# Changes to an antibody Fv against a Clostridium single-stranded DNA-binding protein

The target, Clostridium single-stranded DNA-binding protein: MAVTEIGRLCNEVIVRKIKEDKKVLNNRMAIKVGKDKTTFIDIEAWNGTAELIGKHFKKGYEILVEGTLINKTGKKNEEEFQTVALRVEQIKFTNGNPKESNEDVPDFLK

The starting Fv, numbered sequentially along each chain: VH: QVQLKESGPGLVAPSQSLSITCTVSGFSLTKYGVNWVRQPPEKGLEWLGMIFYNGREDYNSALKSRLSITKDNSKSQVFLKMNSLQTDDTARYYCAMLDPRSGSHYWGQGTLVTVSA VL: NIMMTQSPSSLAVSAGEKVTMSCKSSQSLQVGLGDLNLLAWYQQKPGQSPKLLIYWASKRYSGVPDRFTGSGSGTDFTLTINSVQTEDLAVYYCHQDLLLDTFGGGTKLEIK

Predicted complex (target, then binder):
């Protein structure tokens, strides 16, 4: 199922190297879904896509992502739980140069 | 005013290491990254690598094994080290703030490094 | 690695003539909605550091005369100088900043 969303990155953008010389980025997007309503989705990007996000985006920046929903299994207090993340396959810049944007950045993302 | 200035050794013998310091002013290394670019005499520009605001380093894949980029944020200095120099490493070495997303592009004057016996 | 190919390698024109030069990338540089592309054009006059002319493929940097026009999208880009001046004698480089920056080989502009 293809998913396309526009939102702002909630966390510091960090690209991690893992075993077998692969790169991964995990973050969260804040997405406005109505007046005074914000929802959140976890995102996961790999290798070239992770590097692209890490090079050009920072916390609070708006980003358009396209990808596939994936199930992730977490463990907390010895219980497994299921969560949903978006595996990012493509990204787009939404408003060009951040210096030229008049978009408000939420205070917690500043 | 944003400024970058390179300081290097001038003449280096083959097989030795190159060290160049880029001193920056007018911006913070905690907010912006710095790129290294070289230009052999009468040839084109070659990107060597960069160090990001957060310390991430990217390198030209063909040269990665010989390059190291580091910085000292408090001194506003970025350092390029290149090992195992050969005569074809003779070039003018630039540091530059290249930020296409903001349109901010600033180059140093470059420093000539000659590799000769 | 994104390869950047410029053509021609050199050209000579008379002052006042229109000049067009090409830059092609091995991968699409389009990253924004609409036509935002991470492609820049630099001018390097003899003995000087490169200077930015155009970024985002088509946006003039501050202070650049409007005779310089950038165009193109995706993998094919063009720099046009509508009425060449004698001070435009330089080598022109295209540059991609998508990943692991790459410069084109340059186009040398001479004034007859």

All structures and effects described here came from a model's predictions of the interface, not from measurements.

## Heavy-chain tyrosine 53 and arginine 101 to phenylalanine

Placing phenylalanine at both positions was predicted to be strongly deleterious. In the starting design, Tyr53 in CDR-H2 lay against target Lys58, while Arg101 in CDR-H3 hydrogen-bonded to the backbone of target His56 and touched Phe93 and Pro98. Phenylalanine cannot make that side-chain bond, but the candidate had no reliable docking, and neither change could be blamed alone.

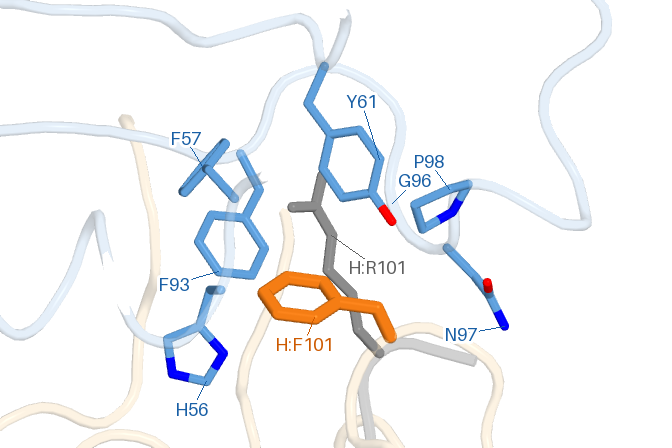
Heavy-chain arginine 101 to phenylalanine, overlaid on the earlier pose near target His56, Phe93 and Pro98, with the old side chain gray, the new one orange and target residues blue. Dashes in these pictures mark polar contacts in a single prediction; the discussion ignores those that don't recur across predictions.

## Heavy-chain arginine 56 to tyrosine, light-chain glutamine 30 to aspartate

This pair outperformed the starting design in silico and was carried forward. Heavy-chain Arg56 in CDR-H2 had only grazed the target, whereas tyrosine packed against target Val15 and Lys17 and hydrogen-bonded to Lys23. An uncharged ring plausibly suited this lysine-rich patch better than another positive charge. Light-chain position 30 had no persistent contact before or after, though this candidate could not separate the two effects.

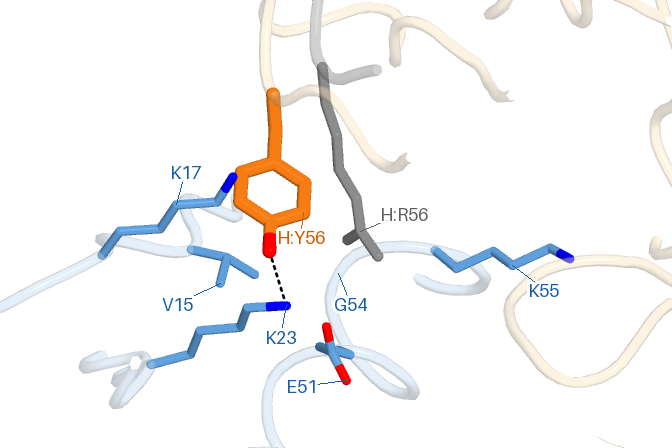
Heavy-chain arginine 56 to tyrosine, with target Val15, Lys17, Lys23 and Glu51.

## Heavy-chain phenylalanine 52 to leucine

Leucine at this CDR-H2 position scored above the best design so far and was kept. Phenylalanine had rested on Gly54 and Lys55 in a target helix, which leucine only brushed. Heavy-chain Glu57 gained a backbone hydrogen bond to target Lys17, while heavy-chain Tyr56 lost its bond to Lys23. The smaller side chain may have let the loop settle differently, but the contacts did not clearly explain the gain.

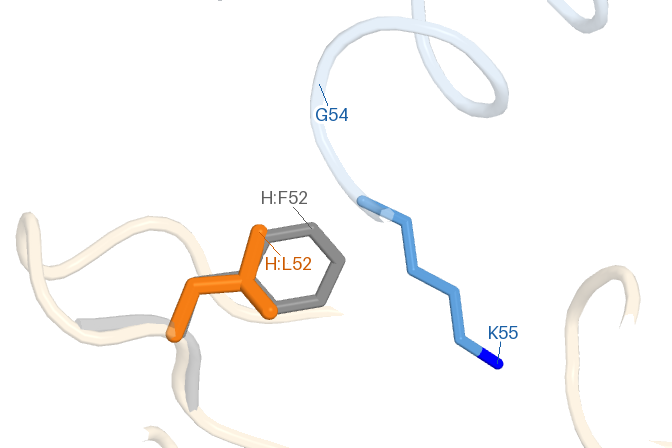
Heavy-chain phenylalanine 52 to leucine beside target Gly54 and Lys55, with the old binder overlaid on the new pose.

## Heavy-chain tyrosine 53 and arginine 101 to phenylalanine, in the updated design

On this background, the two phenylalanines scored far below the best design so far. Phe53 still met target Lys58. Arg101 had been lying against target Tyr61 and Phe93, and its replacement touched His56, Phe93 and Pro98. Since packing persisted, the missing charge or hydrogen-bonding groups may have mattered.

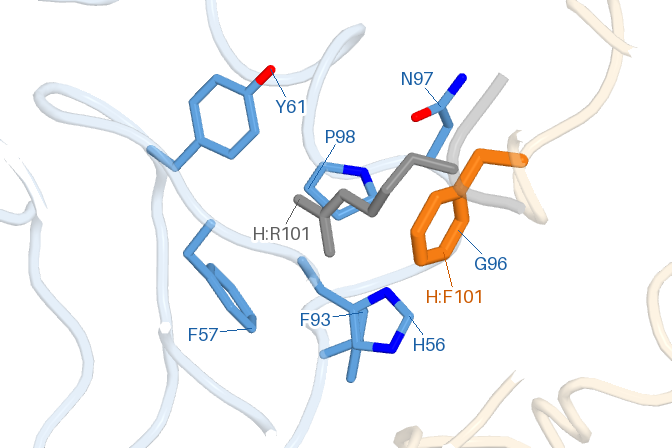
Heavy-chain arginine 101 to phenylalanine, with target His56, Tyr61, Phe93 and Pro98.

## Light-chain leucine 98 to proline

Proline here in CDR-L3 underperformed badly in silico. Leu98 had packed against target Leu52 and made a backbone hydrogen bond to His56, and without it the model could not place the antibody with confidence. Proline restricts the backbone and lacks an amide hydrogen, so it probably disturbed the loop's fit against the helix.

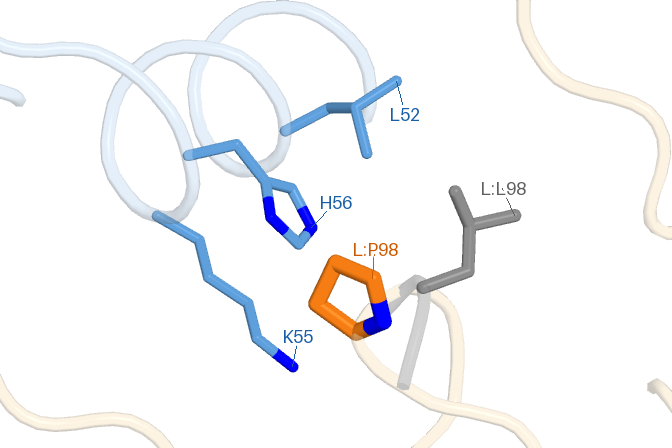
Light-chain leucine 98 to proline, overlaid on the earlier pose near target Leu52, Lys55 and His56.

## Heavy-chain arginine 101 and light-chain leucine 33 to phenylalanine

Together, these changes were predicted to be deleterious. Heavy-chain Phe101 kept contact with target Phe93 but exchanged Tyr61 for Pro98. In CDR-L1, light-chain Phe33 still touched target Leu64 and reached Lys92, but lost the backbone-to-backbone hydrogen bond that Leu33 had made with Phe93. Either change could have been responsible.

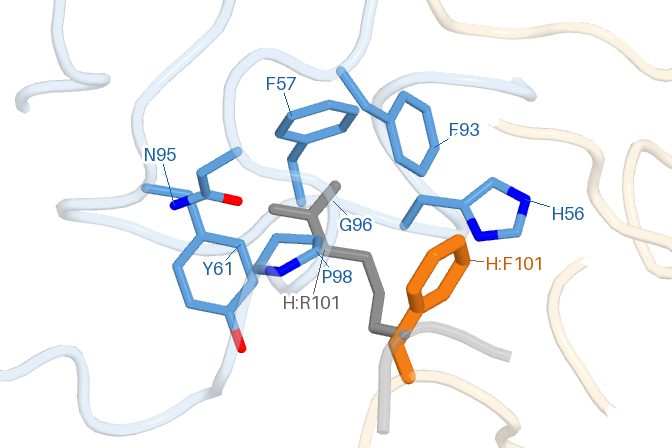
Heavy-chain arginine 101 to phenylalanine, shown among target Tyr61, Phe93 and Pro98.

## Light-chain leucine 100 to aspartate

The aspartate candidate scored below the best design so far. Leu100 in CDR-L3 had only skimmed target Lys55, and aspartate formed no lasting contact despite its complementary charge. The heavy chain actually gained contacts, so the interface offered no clear explanation. The leucine may have helped shape its own loop.

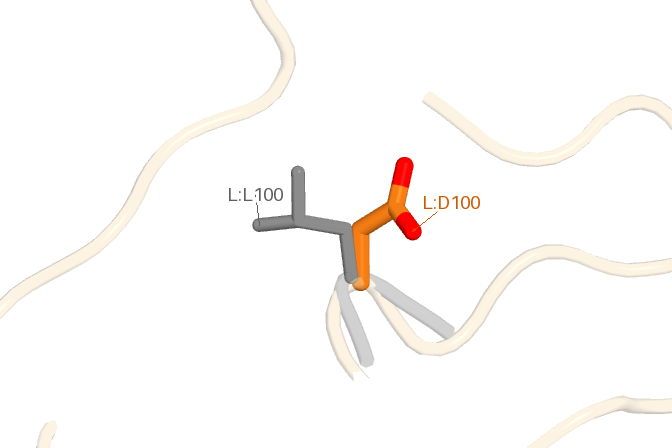
Light-chain leucine 100 to aspartate, with no target residue near enough to draw.

## Heavy-chain arginine 101 to tyrosine

Made alone, this change was predicted to be strongly deleterious. Tyrosine retained contact with target Phe93 but lost Tyr61, and new salt bridges elsewhere did not compensate. This isolated position 101 and suggested that arginine's reach, flexibility or charge supplied something an aromatic ring could not, even one carrying a hydroxyl.

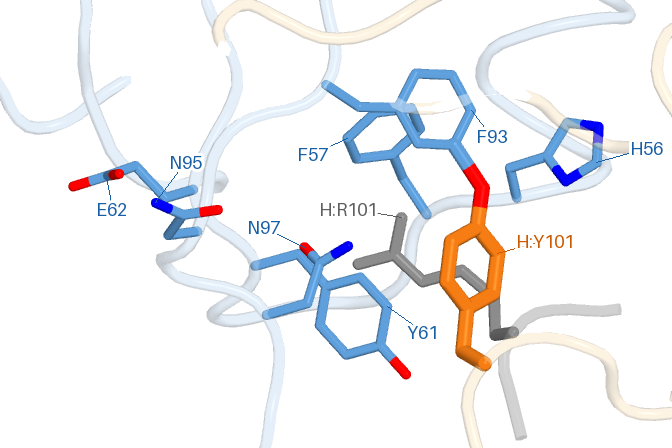
Heavy-chain arginine 101 to tyrosine, with target His56, Tyr61 and Phe93.

## Light-chain leucine 99 to isoleucine

Isoleucine underperformed leucine in silico. From CDR-L3, Leu99 had packed against target Glu51 and Leu52, whereas its isomer made only glancing contact with Gly48 and Glu51. Branching closer to the backbone probably fitted the helix less well, so hydrophobicity alone did not seem sufficient.

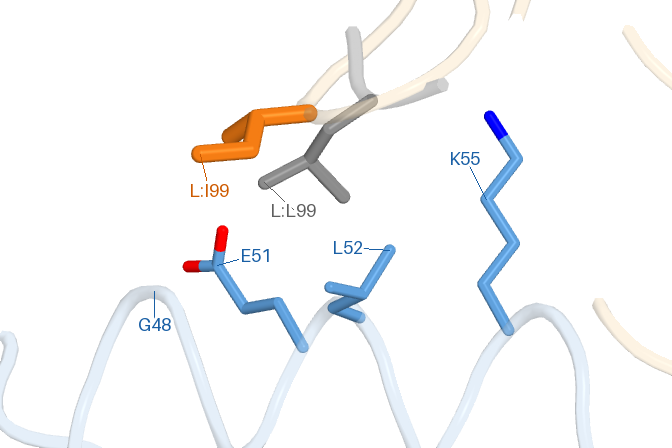
Light-chain leucine 99 to isoleucine, with target Gly48, Glu51, Leu52 and Lys55.

## Heavy-chain tyrosine 32 to serine, light-chain aspartate 101 to glutamate

This combination scored below the best design so far. Neither residue at heavy-chain position 32 engaged the target consistently, and light-chain Glu101 preserved the aspartate's salt bridge with target Lys55. The contacts therefore left the decline unexplained. Lost support for CDR-H1 and a poorer fit of the longer acid were both possible.

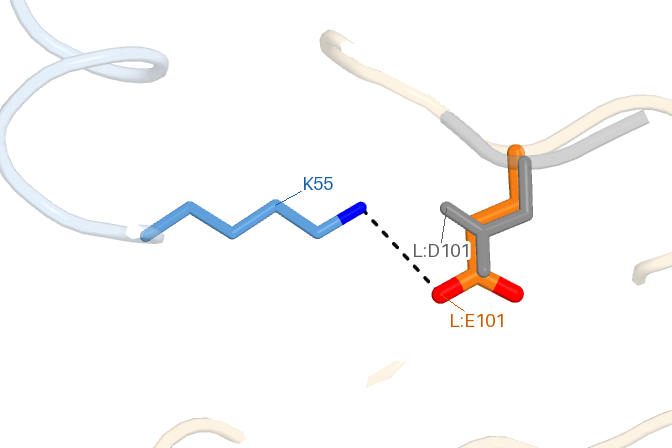
Light-chain aspartate 101 to glutamate, with target Lys55.

## Heavy-chain tyrosine 32 to phenylalanine

Removing just the hydroxyl was predicted to be neutral, and tyrosine stayed. Neither ring made a stable target contact from this CDR-H1 position. The hydroxyl appeared dispensable, but whether the ring itself mattered remained open.

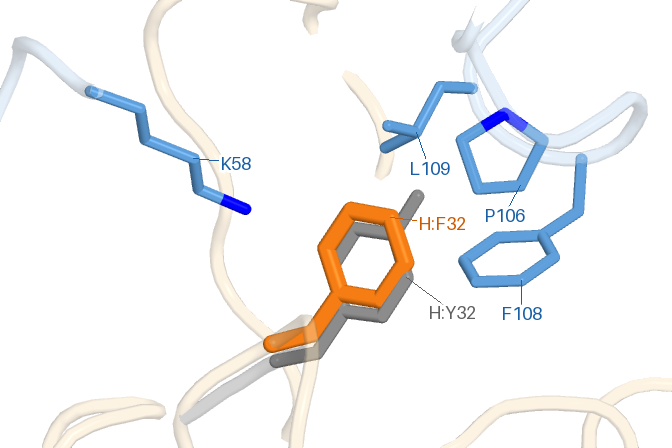
Heavy-chain tyrosine 32 to phenylalanine, with target Lys58, Pro106, Phe108 and Leu109.

## Heavy-chain tyrosine 56 to arginine

Restoring the original arginine was predicted to be deleterious. Tyrosine had covered target Val15 and Lys17, while arginine lay against Glu51 and Lys55 and hydrogen-bonded to the Glu51 backbone. Heavy-chain Asn54 and Glu57 also lost hydrogen bonds, to target Val13 and Lys17 respectively. This single reversal supported a benefit from Tyr56 itself, perhaps through holding CDR-H2 against the Val15 patch.

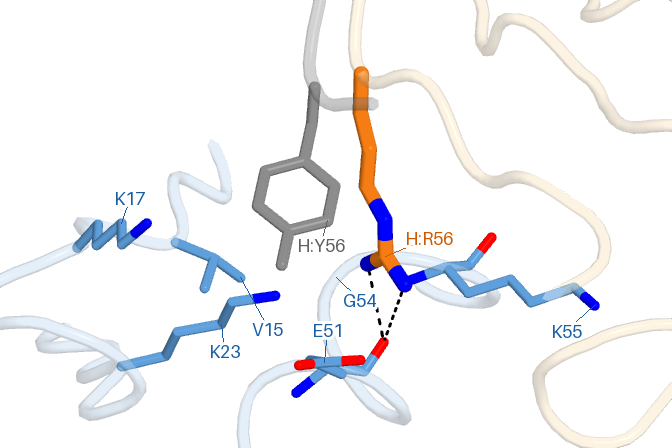
Heavy-chain tyrosine 56 to arginine, with target Val15, Lys17, Glu51 and Lys55.

## Heavy-chain aspartate 58 to leucine

This CDR-H2 change was predicted to be beneficial and joined the best design so far. Asp58 had sat near the like charge of target Glu51, whereas leucine packed against Lys55. Heavy-chain Leu52 also closed onto Lys55, and heavy-chain Tyr56 onto Glu51. The likely explanation was relief of repulsion combined with nonpolar cover for the lysine's hydrocarbon stem.

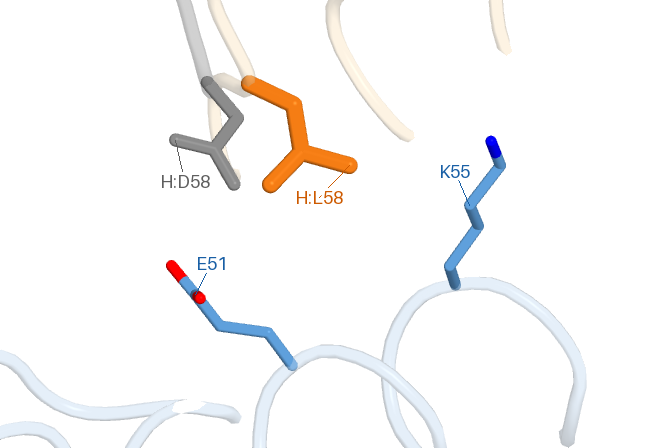
Heavy-chain aspartate 58 to leucine, with target Glu51 and Lys55.

## Light-chain leucine 36 to asparagine and aspartate 97 to serine

With both changes, the candidate scored far below the best design so far. Leu36 in CDR-L1 had packed against target Phe93, and Asp97 in CDR-L3 had made backbone hydrogen bonds to Lys55 and His56. No dependable pose remained. Asparagine reduced the hydrophobic surface and serine removed a negative charge near Lys55, but their effects could not be separated.

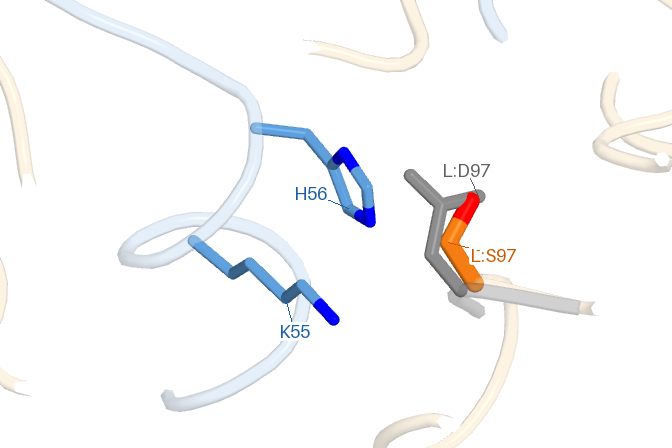
Light-chain aspartate 97 to serine, overlaid on the earlier pose near target Lys55 and His56.

## Heavy-chain tyrosine 56 to threonine, light-chain leucine 99 to tryptophan

In silico, this pair underperformed by a wide margin. Heavy-chain Tyr56 had packed against target Val15 and Glu51 and hydrogen-bonded to the latter, while the shorter threonine scarcely reached Val15. Light-chain Trp99 spread over target Glu51, Leu52 and Lys55 but lost Leu99's backbone bond to Lys55, and neighboring light-chain Leu98 lost contact with Leu52. A gap at one site, crowding at the other, or both could have caused the drop.

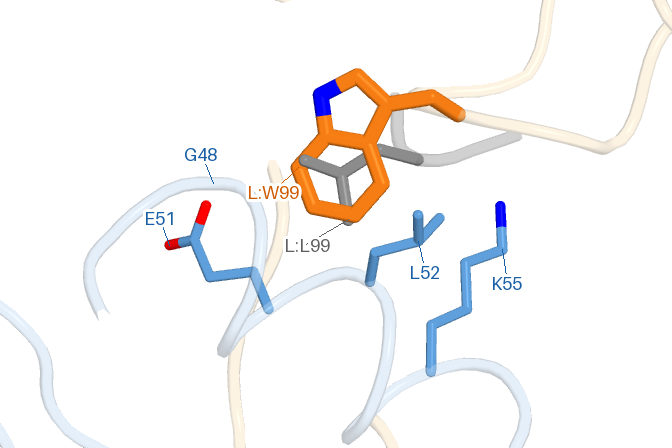
Light-chain leucine 99 to tryptophan, with target Glu51, Leu52 and Lys55.

## Light-chain tryptophan 56 to serine

Serine scored about level with tryptophan and was not adopted. This CDR-L2 tryptophan had touched target Gly96 and Asn97 in the starting design, but by now it had no persistent contact, and neither did serine. That probably explained why so large a reduction in size was tolerated.

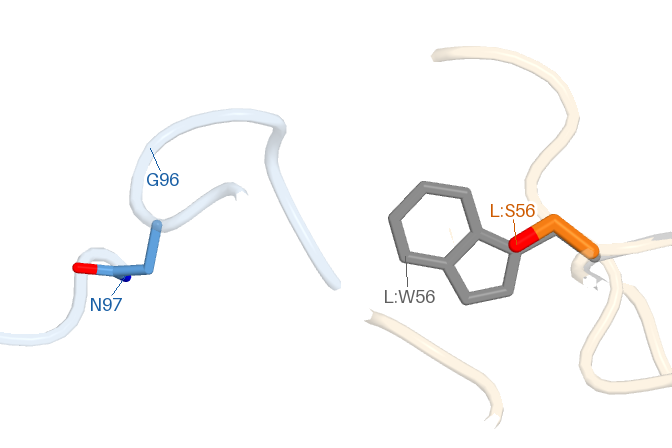
Light-chain tryptophan 56 to serine, with target Gly96 and Asn97.

## Light-chain valine 31 to aspartate

An aspartate here in CDR-L1 was predicted to be strongly deleterious. Val31 had both packed against target Phe93 and shared a backbone-to-backbone hydrogen bond with it. The candidate could not be docked reliably, plausibly because a charge was poorly accommodated in the hydrophobic cluster around that ring.

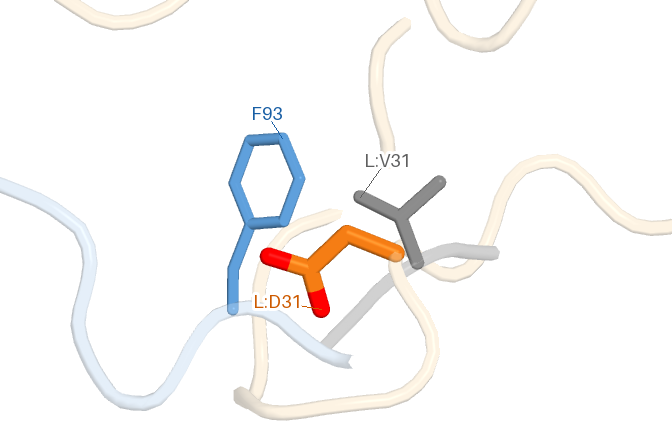
Light-chain valine 31 to aspartate, overlaid on the earlier pose near target Phe93.

## The final design and what the predictions favored

The best design overall carried heavy-chain phenylalanine 52 to leucine, arginine 56 to tyrosine and aspartate 58 to leucine, plus light-chain glutamine 30 to aspartate, which was never tested alone. It scored far above the start, with a confidently predicted interface.

Its sequence: VH: QVQLKESGPGLVAPSQSLSITCTVSGFSLTKYGVNWVRQPPEKGLEWLGMILYNGYELYNSALKSRLSITKDNSKSQVFLKMNSLQTDDTARYYCAMLDPRSGSHYWGQGTLVTVSA VL: NIMMTQSPSSLAVSAGEKVTMSCKSSQSLDVGLGDLNLLAWYQQKPGQSPKLLIYWASKRYSGVPDRFTGSGSGTDFTLTINSVQTEDLAVYYCHQDLLLDTFGGGTKLEIK

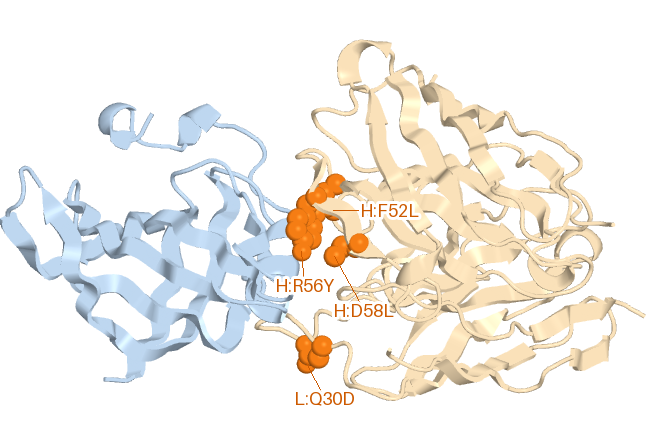
The final complex, with the target pale blue, the binder pale orange and side chains that differ from the start as orange spheres.

Around target Phe93, the predictions favored aliphatic side chains at light-chain Val31, Leu33, Leu36 and Leu38, with Val31 and Leu33 also pairing with its backbone. They preferred arginine at heavy-chain position 101, where it touched Phe93 and hydrogen-bonded to the His56 backbone.

Along the target helix, the favored arrangement surrounded Lys55 with nonpolar heavy-chain Met50, Leu52 and Leu58, while light-chain Asp101 paired with its charge. Light-chain Asp97, Leu98 and Leu99 supplied backbone hydrogen bonds, and the leucines packed against target Leu52 and Glu51. Tyrosine was preferred at heavy-chain position 56, spanning target Val15 and Glu51.

The predictions argued against aromatic rings at heavy-chain position 101, an acid at heavy-chain 58 near target Glu51, and aspartate at light-chain 31 or 100. They also disfavored proline at light-chain 98 and isoleucine at light-chain 99, suggesting that this helix called for the right shape as well as the right chemistry.